Engineer: The binder covers a largely helical surface of the target, where acidic side chains sit among alanines, polar residues and a few positive charges. The target is a DUF1440 domain-containing protein from Actinomycetes, and the binder is an 88-residue minibinder.

Target sequence: MARPLSGAVAGILAGMAGATALNAVTYADQAIRARPAGDTPGQTVNALADTAGVSVPGGAEERQNRLEGLGPLSGLAVGIGVGALSGLLRGFSVKVPKVVAATVVGLGAMAISDTAMTLLKISDPRTWTVRSVVADAVPHLAYGAVTVATLHRLLDPQTPHVR

Starting binder: MNEFQVRARLYISELWKHIKPLKRLLRNGDPNDPEVKKEAKKYLKKGKKYYKKLKKIVSKNAKKLLPQQLQDSKELMEIYKELEKKFR

The predicted pose of the binder on its target:
């Protein structure tokens, strides 16, 4: 039986762990393959601000520097949010193996991000290669695996965190 | 959002990506050192493409840009030209 953490609180914590795993895989891949850092999250934030009619403060340089910070910050917010939602909806995973749940959560988060970038005209799916899709999917599967594993650990009735 | 706003957002970001390392080279190196100039010329060459694309939008379609996009375009274009002069 789950112990005093609510589903939403457990989901937030699990999403934080998952987001950490996503970032670790992404940075490790960047280090191993010596590839340039991506700026897609910052471009997404900029496009959302433009669409909402809100300006990120500052002159040209300050705005670009702020977007470089806001991009990753928005990624953390999405990861925590997906985690929180997963915690609230944990009943759906009762009939589903952990591997399937991890895959759905991870690829679901990826689909949210890719759909947003497509709708904001930051990315064009017609130009995506198999390699690029796989490179994006691997960190998100790590996100899903760690989020689901952490969520189940926190909500598992047999979890020995009781003293 | 119109197509010029979408393109300007991209070109601003891409020009900045080349301006940023040029400013770092000035901060950390001697702009008269041949090796520093060689590295700077790589960023200037790639940045020139986006400078030209942004200049065309600003000259022909300025009214179609968001106010902050127009201002950012002009500021980054000016910074690019100053960096170009410093590295020859």

How is a substitution in the binder judged?

Analyst: Each step is compared with the reference, the best design so far. All structures and binding effects here are computed predictions rather than measurements.

Engineer: What does M1I/K20L/K23L do?

Analyst: Computed binding goes down sharply. On the binder's helix 1, K20 and K23 form salt bridges with target E68 and E61, respectively, while binder M1 only grazes target D50 and T51. The variant has no reliable bound position. Leucine cannot pair with an acid, so lost charge is a plausible cause, though the substitutions are not separated.

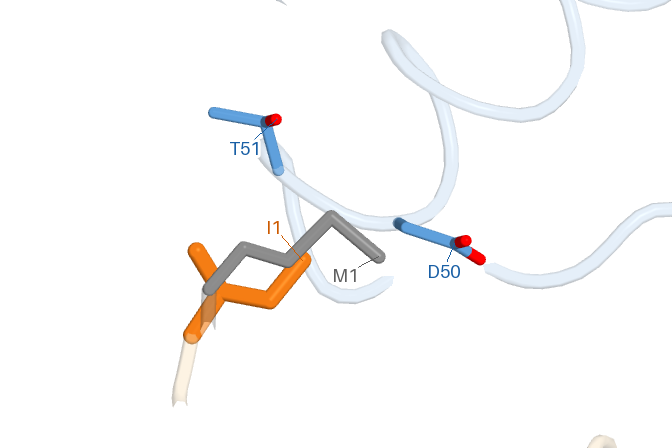
M1I beside target D50 and T51, with the old side chain gray, the new one orange and target residues blue. Here and below, any dashes link polar atoms that lie close in one sampled model; only those that persist from model to model count as bonds in the text.

Engineer: And I12Y/K17H?

Analyst: That sends computed binding far down. In the reference, binder I12 brushes target Q64, and binder K17 makes a salt bridge with target D39. The new arrangement is uncertain. Tyrosine might crowd the interface, and mostly neutral histidine might give up the charge pairing.

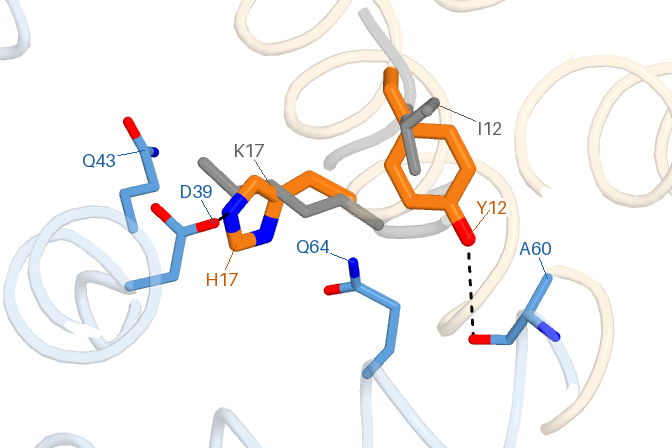
K17H and I12Y with target D39, Q43, A60 and Q64.

Engineer: What about M1I/K17G?

Analyst: Computed binding holds about level, so the start remains the reference. Binder G17 loses the bridge to target D39, while binder I1 and Q68 gain packing on target T51 and S55, respectively. Either that bridge is dispensable or the gains offset it. This shifts suspicion for the earlier drops toward K20L/K23L and I12Y.

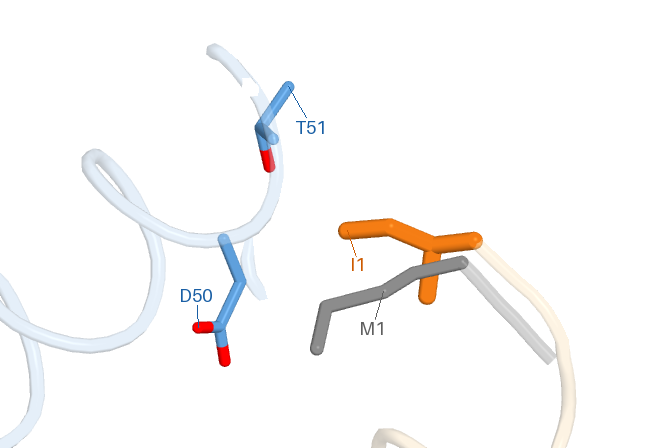
M1I near target D50 and T51.

Engineer: How does K17Y/Q69R/D72Q fare?

Analyst: Computed binding goes down a long way, and no dependable complex emerges. On helix 3, binder D72 normally rests on target A60 and pairs with target R63, while binder Q69 skims target D50. Removing an acid and adding arginine nearby could make this helix a poor neighbour for target R63. Tyrosine also removes binder K17's charge and adds bulk.

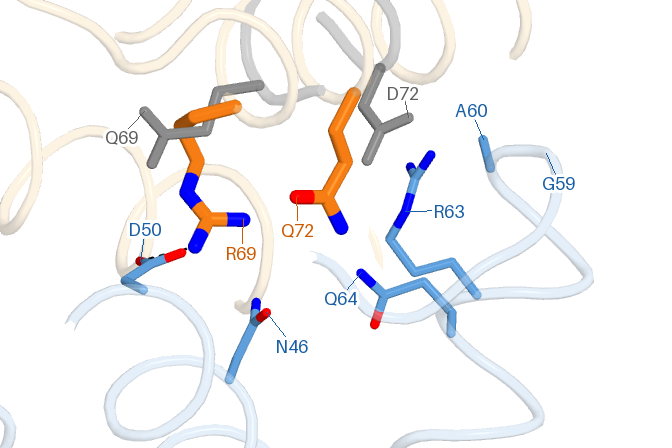
D72Q and Q69R with target residues including D50, A60 and R63.

Engineer: What happens with K23R/Q68L/D72G?

Analyst: There is a large drop in computed binding, with no trustworthy placement of the binder. Arginine keeps the charge that binder K23 offers target E61. Leucine, however, cannot make binder Q68's hydrogen bond to target D50, and glycine removes the acid facing target R63 and may loosen the helix. Any of these substitutions could contribute.

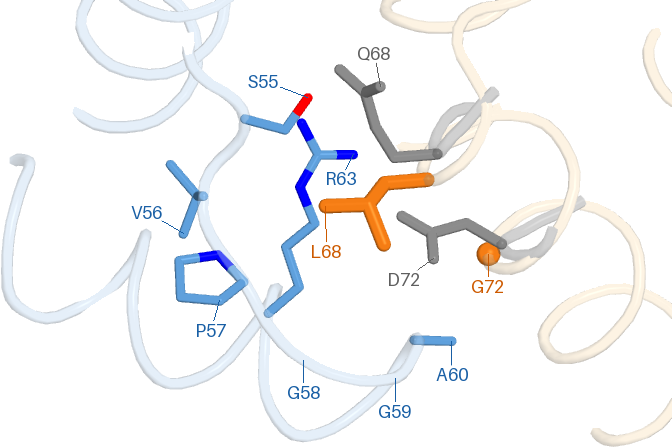
Q68L and D72G along the target stretch containing S55, A60 and R63.

Engineer: And R9F/I79V?

Analyst: Computed binding goes down. Binder R9, on helix 1, lies against target N46 and A47, bridges to target D50 and hydrogen-bonds to the backbone of target L120. Phenylalanine keeps only the packing. On helix 3, the shorter binder V79 scarcely reaches target E61, where isoleucine packs. The missing polar bonds are a likely cause.

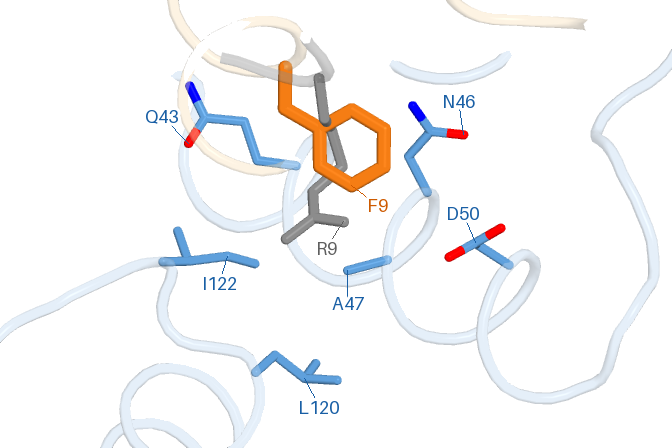
R9F among target N46, A47, D50 and L120.

Engineer: What if those positions change as R9Y/I79N?

Analyst: Computed binding is essentially unchanged, and the reference stays. Binder Y9 keeps the packing and hydrogen-bonds to target D50, while binder N79 has no lasting contact. Elsewhere, binder M1, S13 and Q68 pick up contacts with target A47, Q43 and S55, respectively. The contrast with phenylalanine suggests that a polar bond to target D50 matters, although position 79 differs too.

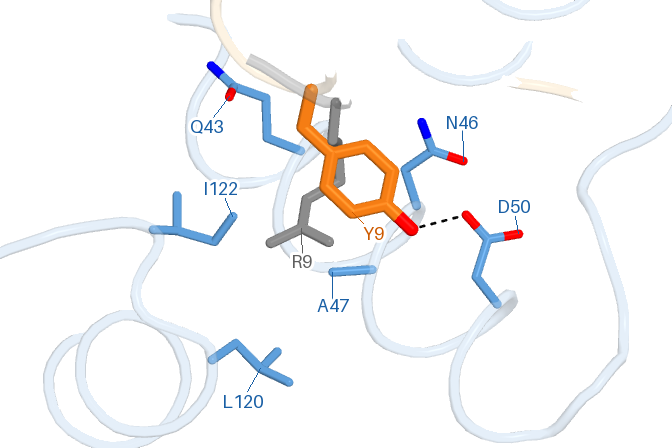
R9Y among target N46, A47, D50 and L120.

Engineer: What comes of Q68A/E75Q?

Analyst: Computed binding hardly moves, and neither substitution is kept. Binder A68 gives up the hydrogen bond to target D50 and only brushes target S55 and R63. Binder Q75 still rests on target A60 and bonds to its backbone, so that contact appears not to need a charge.

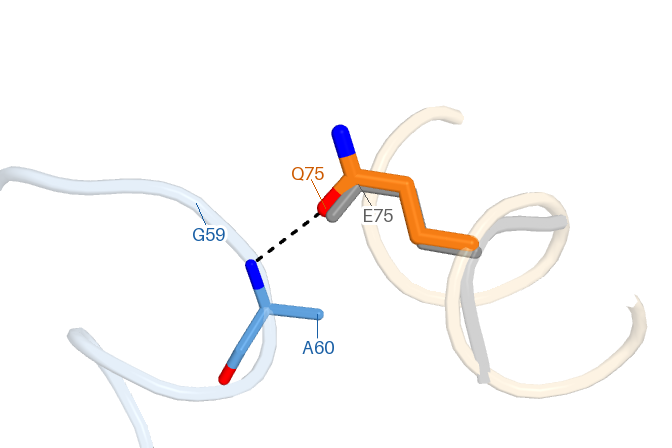
E75Q beside target G59 and A60.

Engineer: How about R24A/I79M?

Analyst: Computed binding goes up, making this the new reference. The contacts do not explain why. Binder position 24 has no persistent target contact before or after, and binder M79 touches target E61 less than isoleucine does. Binder Q68 gains packing on target S55, but that also happens with M1I/K17G, without a net gain.

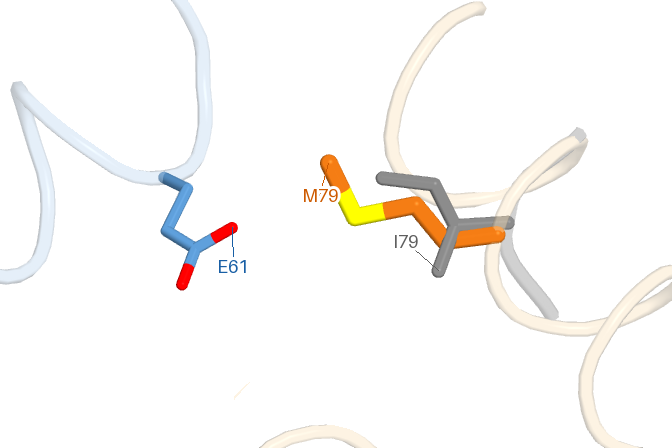
I79M next to target E61.

Engineer: From that reference, what does K17R/K20E/D72Y do?

Analyst: It takes computed binding steeply down and leaves the binder's placement unresolved. Arginine preserves the positive charge near target D39, but K20E puts an acid where lysine pairs with target E68, inviting repulsion. D72Y replaces the compact partner of target A60 and R63 with a bulky neutral ring. Either could plausibly disrupt the fit.

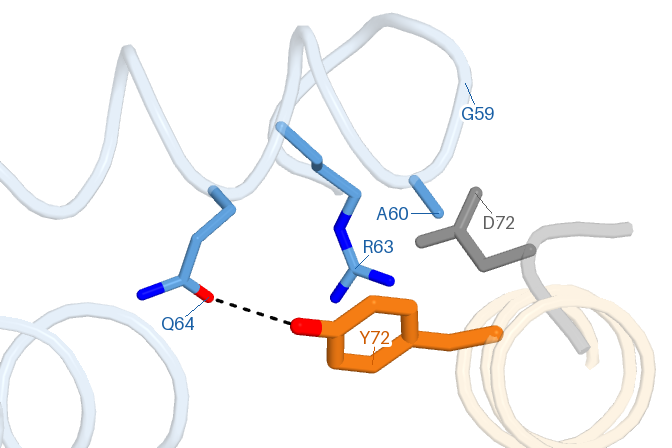
D72Y with target G59, A60, R63 and Q64.

Engineer: And W16R/Q68N?

Analyst: Computed binding falls heavily, and the new contacts cannot be read with confidence. Binder W16, on helix 1, lies against target E61 and Q64 and hydrogen-bonds to target E68. Arginine suits those acids in charge but lacks the broad ring. At binder position 68, the shorter asparagine may also fail to reach target D50.

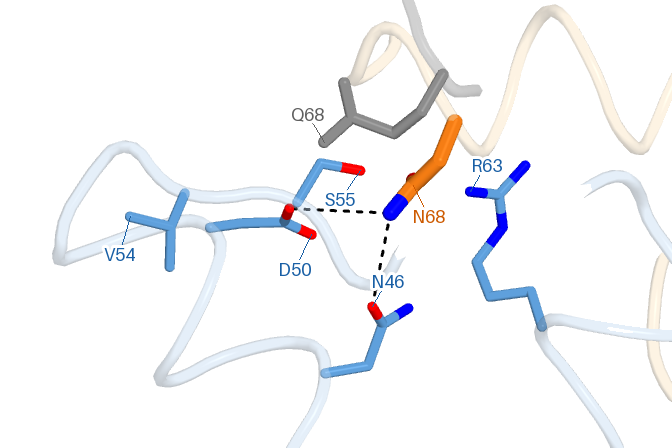
Q68N with target N46, D50, S55 and R63.

Engineer: What follows from I12E/L76W?

Analyst: Computed binding goes down. Binder E12 gains a salt bridge to target R63 and a hydrogen bond to target Q64, and binder W76 packs against target Q64 as well as A60. But binder R9 loses target A47 and L120 and ends up near the like charge of target R63, while binder K17 loses packing on target D39. Those disturbances may outweigh the added contacts.

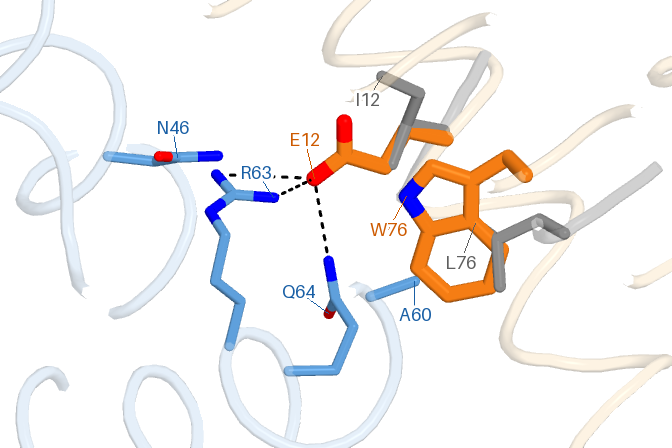
L76W and I12E with target N46, A60, R63 and Q64.

Engineer: What is the effect of R9A/D72E?

Analyst: Computed binding goes far down, with no convincing bound arrangement. Alanine is too short to replace binder R9's packing and cannot bond to target D50 through its side chain. Glutamate keeps binder D72's charge, but its extra length may misalign it with target A60 and R63. This step cannot divide the blame.

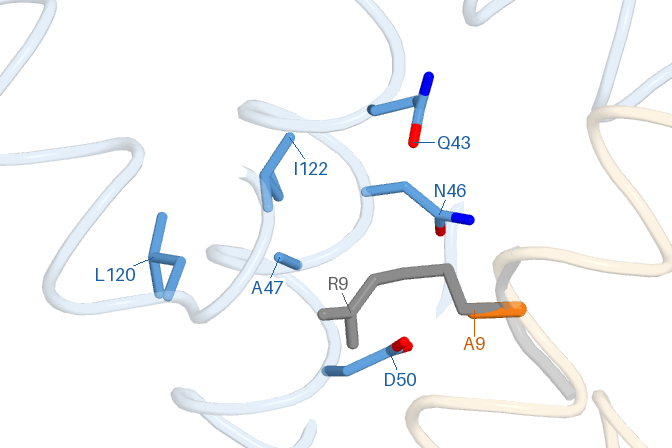
R9A, with the variant laid onto the earlier design's pose, near target N46, A47, D50 and L120.

Engineer: And V6L/W16L?

Analyst: The result is a steep fall in computed binding, and the complex is too uncertain to interpret. In the reference, binder V6 sits against target K121. Leucine adds bulk there, while at binder position 16 it removes the ring that covers target E61 and Q64. Hydrophobic character alone may be unable to replace tryptophan, though V6L could contribute.

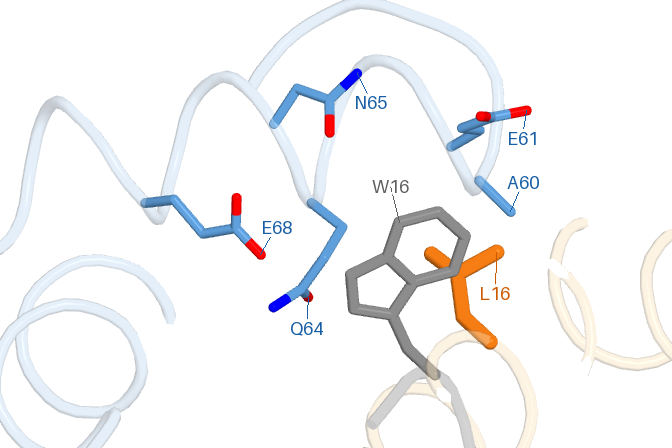
W16L facing target E61, Q64, N65 and E68.

Engineer: What does Y11W/Q68Y give?

Analyst: Computed binding goes up, and both substitutions join the reference. Binder Y68 keeps the hydrogen bond to target D50 and the packing on target S55 and R63, and now packs against D50 too. A ring with a polar tip plausibly suits that site. Binder position 11 makes no sustained contact either way, but could act indirectly. The gain comes although binder W16 loses its hydrogen bond to target E68, and binder D72 its packing on target R63.

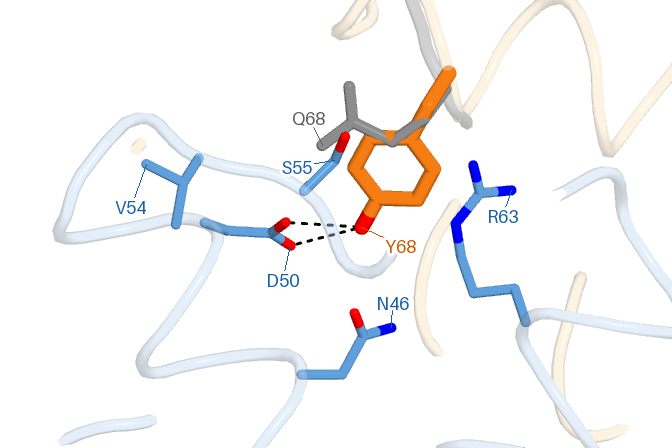
Q68Y with target N46, D50, S55 and R63.

Engineer: How does M1S/K60E/L70V compare?

Analyst: It brings computed binding up and becomes the reference. Binder M1 packs on target D50 in the preceding design, whereas serine only grazes target D50 and T51. Binder positions 60, on helix 2, and 70, on helix 3, have no regular target contact before or after. The contacts leave this gain unexplained.

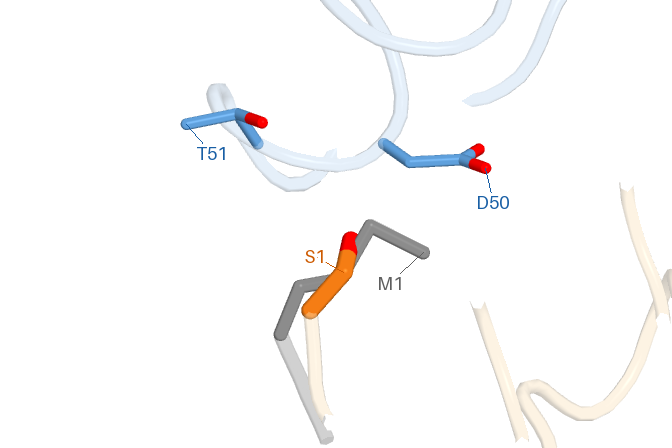
M1S beside target D50 and T51.

Engineer: And L66I/E75A?

Analyst: Computed binding stays about the same, so the reference stands. In a binder loop, I66 rests on target D50 as leucine does. Binder A75 loses the backbone hydrogen bond to target A60 and most of the packing there, suggesting that these contacts add little.

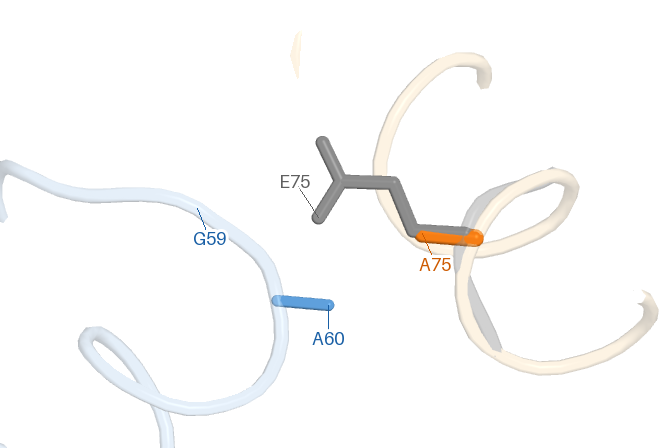
E75A beside target G59 and A60.

Engineer: What about R9Q/W16R?

Analyst: Computed binding goes down greatly, and the binder cannot be placed reliably. Glutamine cannot reproduce binder R9's salt bridge with target D50, and arginine replaces the flat ring lying on target E61 and Q64. Every step that replaces binder W16 gives a large drop, although each carries another substitution.

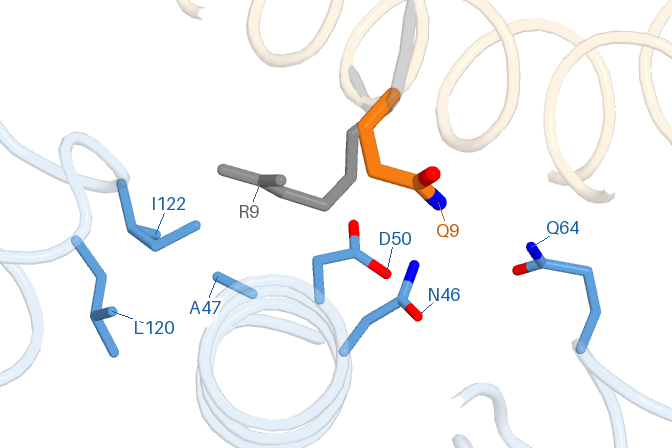
R9Q, with the variant laid onto the earlier design's pose, near target N46, A47, D50 and Q64.

Engineer: Which design is best overall?

Analyst: The one carrying M1S/Y11W/R24A/K60E/Q68Y/L70V/I79M. Its computed binding is far above the start's, and its interface is predicted with confidence. In this complex, binder Y68 also hydrogen-bonds to target N46.

Final binder: SNEFQVRARLWISELWKHIKPLKALLRNGDPNDPEVKKEAKKYLKKGKKYYKKLKKIVSENAKKLLPYQVQDSKELMEMYKELEKKFR

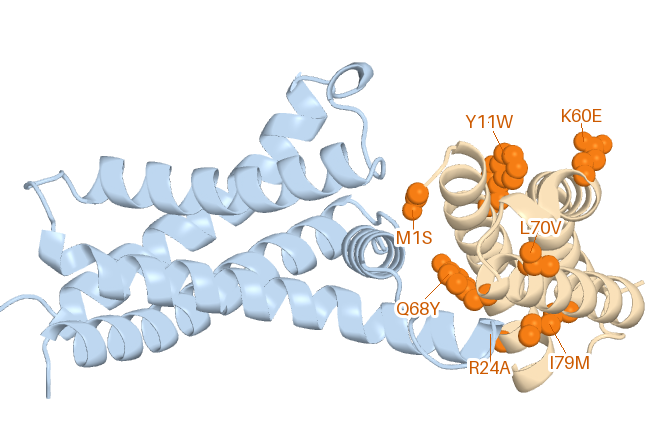
The whole final complex, with the target pale blue, the binder pale orange and side chains that differ from the start as orange spheres.

Engineer: So what does this target want from a binder?

Analyst: The predictions favor matched charges along binder helices 1 and 3, with aromatic packing among them. On helix 1, they favor tryptophan at 16 against target E61 and Q64, and lysines at 20 and 23 facing target E68 and E61. Binder position 9 appears to need both packing on target N46 and A47 and a polar bond to target D50, which arginine or tyrosine supplies. Binder V6 on target K121 and binder S13 on target D39 complete this face.

On helix 3, they favor tyrosine at 68 against target D50, S55 and R63, aspartate at 72 paired with target R63, and leucine at 76 on target A60. Binder positions 17, 66 and 75 look more forgiving.

They disfavor designs that replace binder W16 or D72, remove the positive charge at binder position 20, shorten binder R9, or put tyrosine or glutamate at binder position 12. These are inferences from substitutions made in combination. Every predicted gain also includes a substitution with no stable target contact, so positions outside the interface deserve attention too.